# Reshaping a minibinder against a LysR-type helix-turn-helix protein

The target is an HTH LysR-type domain-containing protein from the Terrabacteria group, possibly a single domain of it. The binder is a helical miniprotein of 76 residues.

Target sequence: MLDERIVFFMTVVEEGSFSAAARKLLVSQPAVSQRVSALEAAVGAPLFDRSGYRPLPTETGRLLYEGVHAINLACDG

Starting design: DIFEFAENFKDEELKKILEEAVKNKKSVKEMFARARKYLENQGFDLENEEDKKEFYYLMFALLIAFIRARAKAEQQ

The two are predicted to dock like this:
């Protein structure tokens, strides 16, 4: 079972914004931002580059995203 | 807590797999392939529900440890 923080992170990557992820997850945008920030603290590095108009994954974020999908593909077939 | 578990792998072969993947900048998929082969050789049966659940947990822990180590190495 995936950690809730990882689920929120995955959704932000897939939706392309914190607000779109919040709408899909049926929570407030601050709740999404808080969960992602907690994940970044737990990992010890930023997962998003927030300098532009919309968030883009950092290299660390991309590795996490790709890794979660790789686990799901390998285990579920 | 999977993040705490990821700090202290006790399995020496999983630690070696992790360390080599970080040092040589291997892909996450390559690291997982080695770890899966190792665990299956140790008797993990992915058709067994408890083994499958533990396998997922170990792979996520390995992923967390990998991205932490990669992020730290880039700060050097």

The binder sits mainly on its fourth helix, where Tyr56, Met59, Phe60, Leu63 and Ile67 cover a largely nonpolar target surface that includes Leu2, Val43, Leu64, Val68 and Ile71. At the edges, binder Phe3 rests against target Arg5, Leu39 and Ala42, and binder Arg70 forms a salt bridge with target Glu59.

All structures and effects on binding here come from computation, with nothing measured. Each mutant is made from, and compared with, the best design so far, called the parent.

## Val28→His + Arg70→Tyr

When this pair is modeled, the stability of the complex is essentially unaffected. Val28 touched only target Gly67, whereas histidine hydrogen-bonds to the backbone of target Leu63 and Gly67. Tyr70 trades the salt bridge for packing against target Glu59, Thr60 and Leu63. Gains and losses may cancel, and the parent stays.

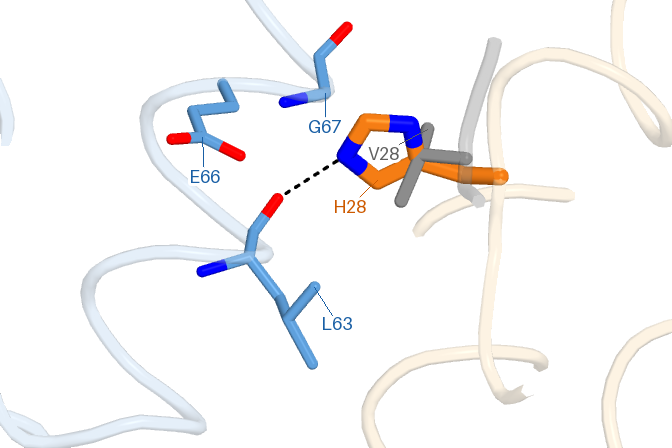
Val28→His beside target Leu63, Glu66 and Gly67, with the old side chain gray, the new one orange and target residues blue. Throughout, dashed lines are the polar contacts of just the one model drawn; the text follows the consensus of the predictions, so the two can differ.

## Ile67→Pro + Glu74→Asn

In this model, the pair appears to leave the binder far worse at binding, with no reliable placement on the target. Ile67 lay against target Val43, Leu63 and Leu64, while Glu74 had no steady contact. Proline lacks the backbone NH that a helix needs, so it is the likelier culprit. Both mutations are dropped.

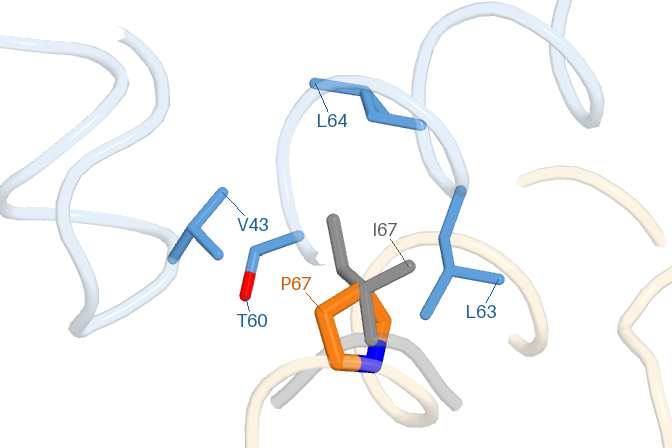
Ile67→Pro with target Val43, Thr60, Leu63 and Leu64.

## Arg36→Phe + Phe60→Met + Arg70→Tyr

Under this variant, interaction with the target is predicted to be favored. Met60 keeps the contacts of phenylalanine with target Leu2, Val68 and Ile71 and also reaches Ile6, perhaps through its flexibility. Phe36 gives up a hydrogen bond to the backbone of target Ala74 and only grazes that residue. Tyr70 again lies across target Glu59, Thr60 and Leu63. Credit cannot be divided, and all three mutations enter the new parent.

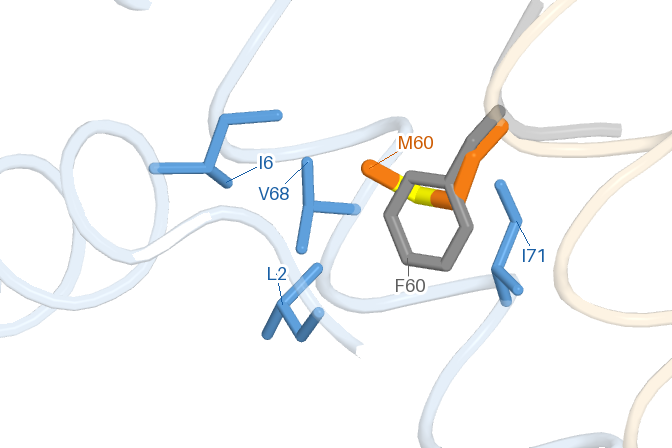
Phe60→Met with target Leu2, Ile6, Val68 and Ile71.

## Phe55→Tyr + Leu63→Lys

The computed outcome is a large loss of binding, and the model finds no trustworthy arrangement of the complex. Phe55 touched target Cys75. Binder Leu63 sat in the middle of the interface, against target Leu64, Gly67, Val68 and Ile71. Burying a lysine charge there is probably costly, though the tyrosine may contribute. The parent is kept.

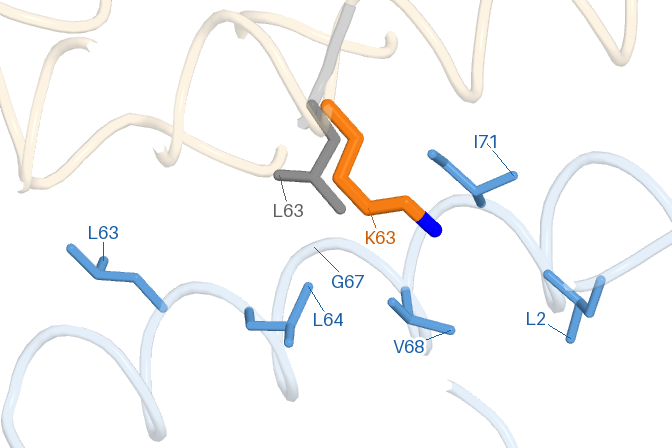
Leu63→Lys with target Leu2, Leu63, Leu64, Gly67, Val68 and Ile71.

## Ile2→His + Tyr56→Phe + Leu63→Val

This mutant is predicted to associate less readily than the parent and is set aside. The shorter Val63 no longer reaches target Leu64 or Val68, suggesting an underfilled center. Phe56 keeps its packing and adds target Met1, but lacks the hydroxyl that bonded to target Asn72. In helix 1, His2 only brushes target Asp3, where isoleucine packed.

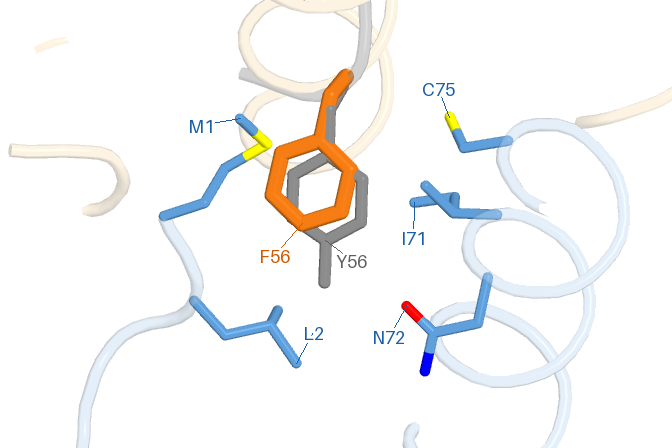
Tyr56→Phe with target Met1, Leu2, Ile71, Asn72 and Cys75.

## Tyr56→Ile + Met60→Phe

Against the parent, this pair is predicted to make a poorer binder. Ile56 retains target Cys75 but loses Leu2, Ile71 and the hydrogen bond to Asn72. Restoring Phe60 gives up target Ile6. Both changes thin the contact with the target's N-terminal end, a plausible cause, and neither is kept.

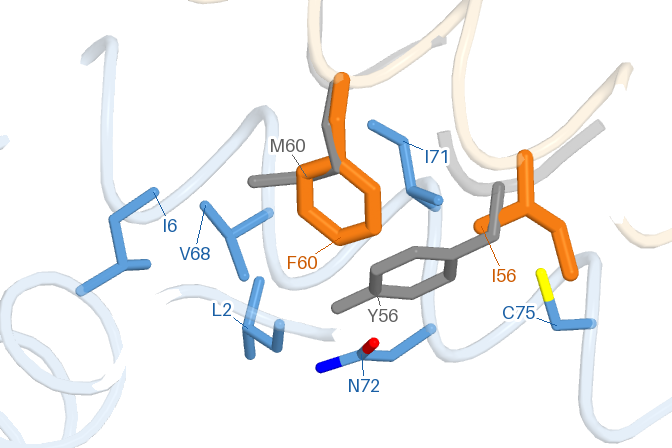
Tyr56→Ile + Met60→Phe with target Leu2, Ile6, Val68, Ile71, Asn72 and Cys75.

## Phe55→Lys + Ala71→Ile

Modeling these mutations destabilizes the complex. Lys55 still touches target Cys75, and Ile71 packs against target Val43, Ala45 and Thr60, where alanine made only glancing contact. However, binder Ile67 and Arg68 lose target Val43, and binder Lys52 loses target Cys75. The larger residue at 71 may displace its neighbors, so added bulk need not improve the fit. The parent stays.

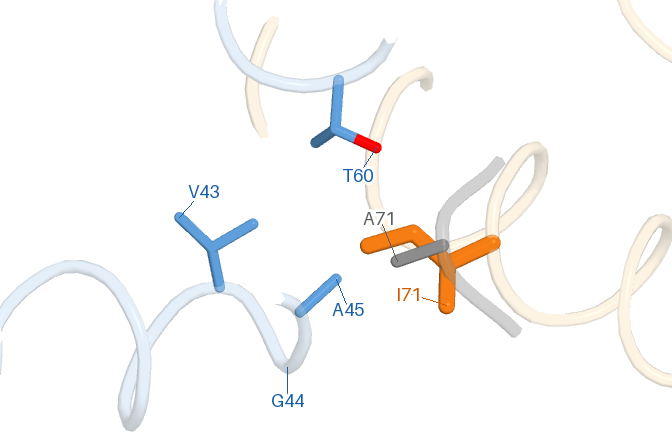
Ala71→Ile with target Val43, Gly44, Ala45 and Thr60.

## Lys52→Ile + Tyr56→Asn

In the model, this pair appears to weaken binding. Ile52 hardly reaches target Cys75, which lysine packed against. Asn56, like isoleucine before it, keeps only Cys75 and loses target Leu2, Ile71 and Asn72. Short side chains seem unable to span this stretch, and the pair is discarded.

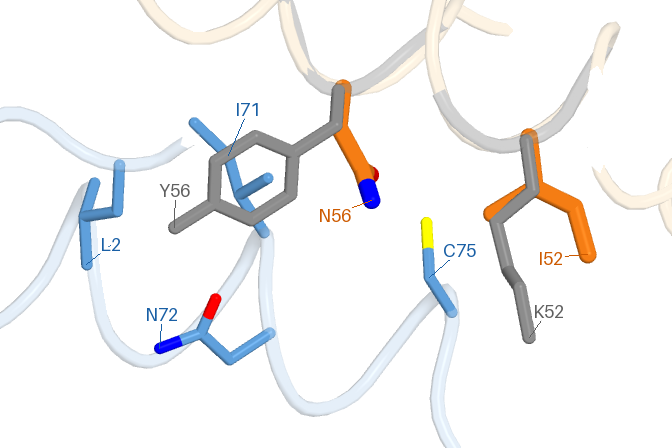
Lys52→Ile + Tyr56→Asn with target Leu2, Ile71, Asn72 and Cys75.

## Phe3→Met + Phe36→Val

Under this variant, the predicted interaction is about the same. Met3 keeps target Arg5 and Ala42 and exchanges Leu39 for Ile6, so a long nonpolar chain can apparently stand in for the ring. Val36 loses the faint contact with target Ala74, which suggests that it contributes little. The parent is unchanged.

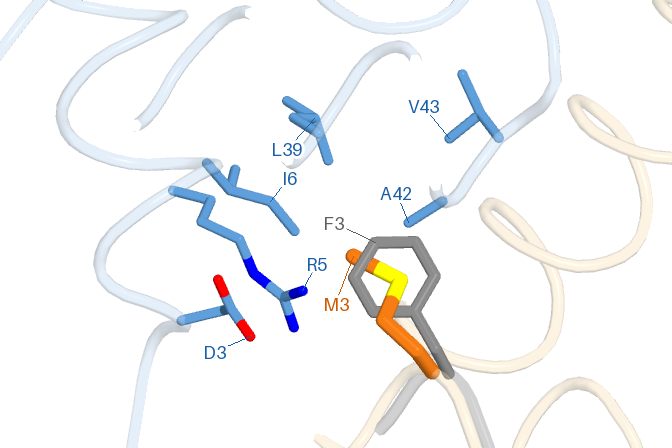
Phe3→Met with target Asp3, Arg5, Ile6, Leu39, Ala42 and Val43.

## Phe55→Tyr + Leu63→Pro + Gln75→Arg

The predicted outcome is a steep loss of binding. Pro63 loses target Leu64 and Val68 and probably distorts the main binding helix, while binder Phe32, Lys52 and Tyr56 also shed contacts. Tyr55 still touches target Cys75, and Arg75 preserves the hydrogen bond to the backbone of target Gly44. Proline is thus the main suspect, although it is not tested alone. Nothing carries forward.

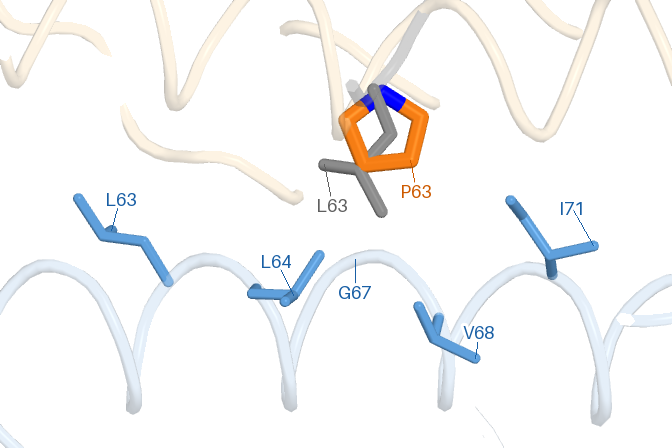
Leu63→Pro with target Leu63, Leu64, Gly67, Val68 and Ile71.

## Tyr56→Met + Met60→Gln

The target is expected to associate more readily with this mutant than with the parent. Met56 loses the hydrogen bond to target Asn72 but spans Met1, Leu2, Ile71 and Cys75. Gln60 gives up packing on target Ile6, Val68 and Ile71, keeps Leu2, and hydrogen-bonds to the backbone of Met1 and Asp3.

Backbone groups in a loop often lack partners, so an amide may suit this spot better than a purely nonpolar side chain. The two mutations together define the new parent.

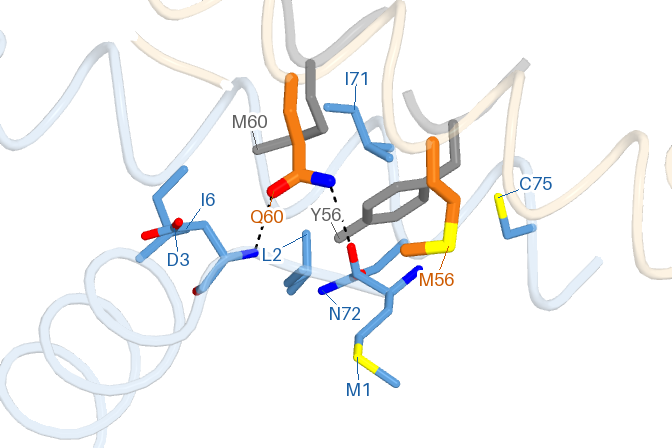
Tyr56→Met + Met60→Gln with target Met1, Leu2, Asp3, Ile6, Ile71, Asn72 and Cys75.

## Leu46→Phe + Lys52→Gln

Compared with the parent, this mutant is predicted to be a weaker binder and is not kept. Loop residue Leu46 only skimmed target Ala74, and phenylalanine makes no steady contact. Gln52 barely reaches target Cys75, where the long lysine chain packed. These small contact changes offer only a partial explanation.

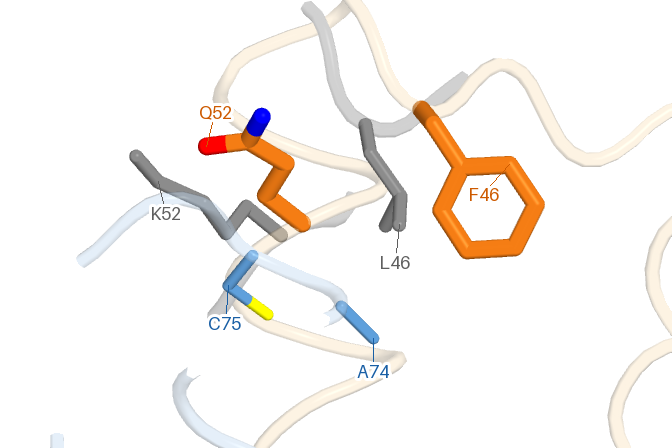
Leu46→Phe + Lys52→Gln with target Ala74 and Cys75.

## Ile67→Val + Tyr70→Arg

When these mutations are modeled, the complex is about as stable as before. Val67 reaches the same target residues as isoleucine: Val43, Leu63 and Leu64. Arg70 touches only target Leu63 and does not recover its original salt bridge. Position 70 seems to accept either residue, and the parent stays.

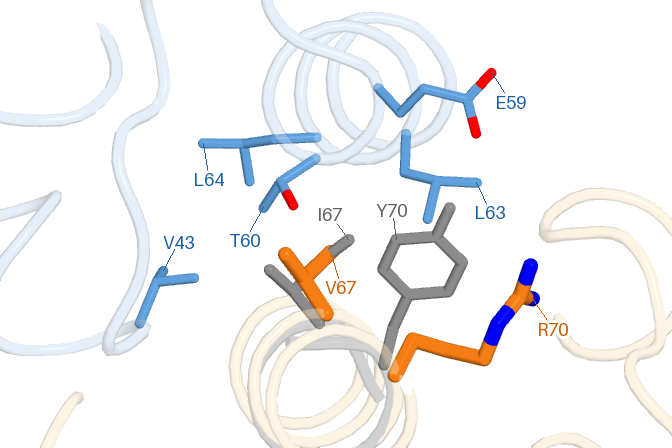
Ile67→Val + Tyr70→Arg with target Val43, Glu59, Thr60, Leu63 and Leu64.

## Glu47→Ser + Ile67→Val

In this model, the pair appears to leave binding no better or worse. Binder position 47 lies in a loop and has no steady target contact with either residue. Val67 again holds target Val43, Leu63 and Leu64, so the extra carbon of isoleucine looks dispensable. The parent is retained.

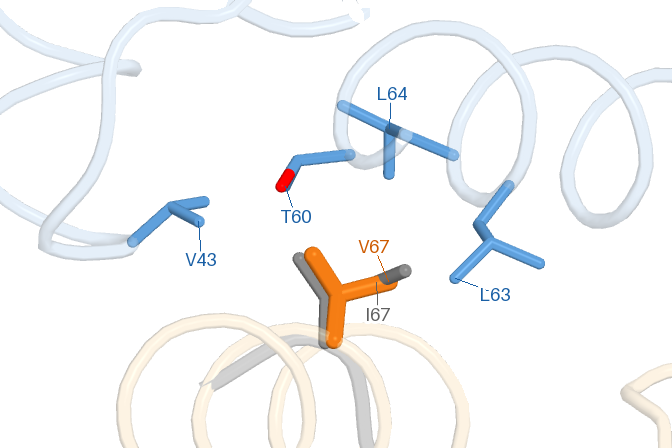
Ile67→Val with target Val43, Thr60, Leu63 and Leu64.

## Phe3→Tyr + Phe5→Leu

Under this variant, the modeled interaction is favored. Tyr3 keeps the ring's contacts with target Arg5, Leu39 and Ala42, and adds packing and a hydrogen bond to target Asp3. The gain comes despite a lost salt bridge between binder Asp1 and target Arg5.

Position 5 has no steady target contact before or after, so the new hydroxyl is the likelier cause, though an indirect effect of Leu5 is possible. Both mutations pass into the new parent.

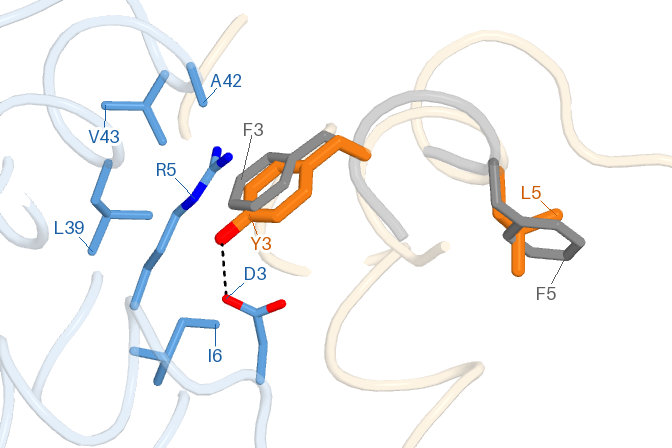
Phe3→Tyr + Phe5→Leu with target Asp3, Arg5, Ile6, Leu39, Ala42 and Val43.

## Lys52→Phe + Met56→Phe

The computed outcome is a loss of binding, so the parent stays. Phe52 still packs against target Cys75, and Phe56 touches the same target residues as methionine. Nearby, binder Phe55 loses target Ala74, while binder Leu63 regains target Ile71. The contacts do not clearly explain the result, though two rigid rings may fit less comfortably than flexible chains.

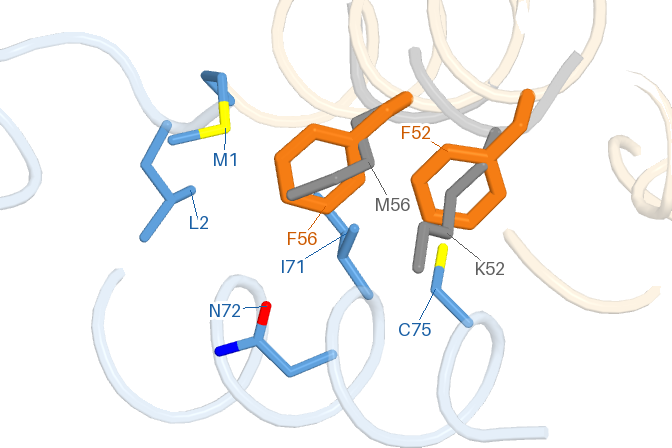
Lys52→Phe + Met56→Phe with target Met1, Leu2, Ile71, Asn72 and Cys75.

## Tyr3→Ser + Arg68→Leu

This mutant is predicted to associate far less readily than the parent and is discarded. Ser3 loses target Asp3 and Leu39 and scarcely reaches Arg5 and Ala42, so a hydroxyl on a short side chain seems no substitute for tyrosine. Leu68 still touches target Val43 but cannot hydrogen-bond to the backbone of Ala42. Binder Gln75 also loses its bond to target Gly44. Together, these losses probably loosen this whole edge of the interface.

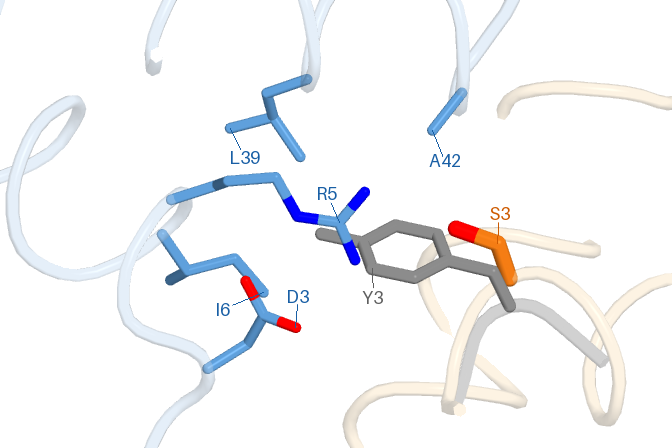
Tyr3→Ser with target Asp3, Arg5, Ile6, Leu39 and Ala42.

## Ile2→Val + Leu46→Tyr + Gln60→Tyr

Against the parent, these mutations are predicted to give a much poorer binder. Val2 loses target Asp3, and Tyr46 loses the slight contact with target Ala74. Tyr60 packs against target Leu2, Val68 and Ile71 and bonds to Asn72, but forfeits the backbone bonds to Met1 and Asp3. Binder Met56 also loses target Met1 and Leu2. The weakened hold on the target's N-terminus probably outweighs the new packing, and the parent stays.

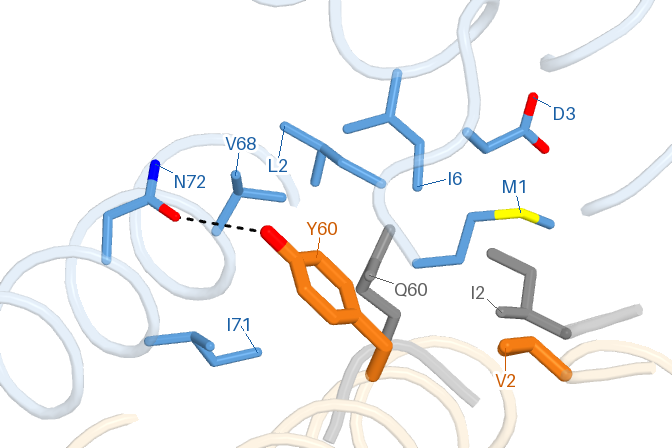
Ile2→Val + Gln60→Tyr with target Met1, Leu2, Asp3, Ile6, Val68, Ile71 and Asn72.

## The resulting design

The best design overall is the Phe3→Tyr + Phe5→Leu mutant. Relative to the start, it carries Phe3→Tyr + Phe5→Leu + Arg36→Phe + Tyr56→Met + Phe60→Gln + Arg70→Tyr. It is predicted to bind far better than the starting design, and its interface is modeled with confidence.

Final sequence: DIYELAENFKDEELKKILEEAVKNKKSVKEMFARAFKYLENQGFDLENEEDKKEFMYLMQALLIAFIRAYAKAEQQ

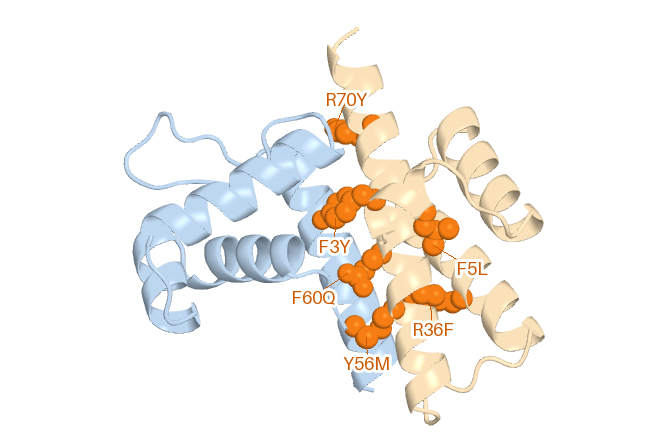
The final complex, with the target pale blue, the binder pale orange and side chains that differ from the start as orange spheres.

## What this target wants from a binder

Because the mutations came in groups, preferences at single positions are inferences. The predictions favor an unbroken fourth helix with a nonpolar center: leucine at binder position 63 against target Leu64, Gly67 and Val68, and isoleucine or valine at 67 against target Val43, Leu63 and Leu64. Binder Phe32 and Met59, never varied, cover target Ile71.

At the target's N-terminus, the predictions favor long side chains and well-placed hydrogen bonds. Binder Met56 spans target Met1 to Cys75, Gln60 pairs with the backbone of target Met1 and Asp3, and Tyr3 combines ring packing with a bond to target Asp3. At the edges, they favor keeping binder Lys52 and Phe55 against target Cys75, and binder Arg68 bonded to the backbone of target Ala42. Binder positions 36, 47 and 70 appear more tolerant.

The predictions disfavor proline at binder positions 63 and 67, a charged or smaller residue at 63, short side chains at 3 and 56, and a return to an aromatic ring at 60. Extra bulk at 71 may also cost more in neighboring contacts than it adds.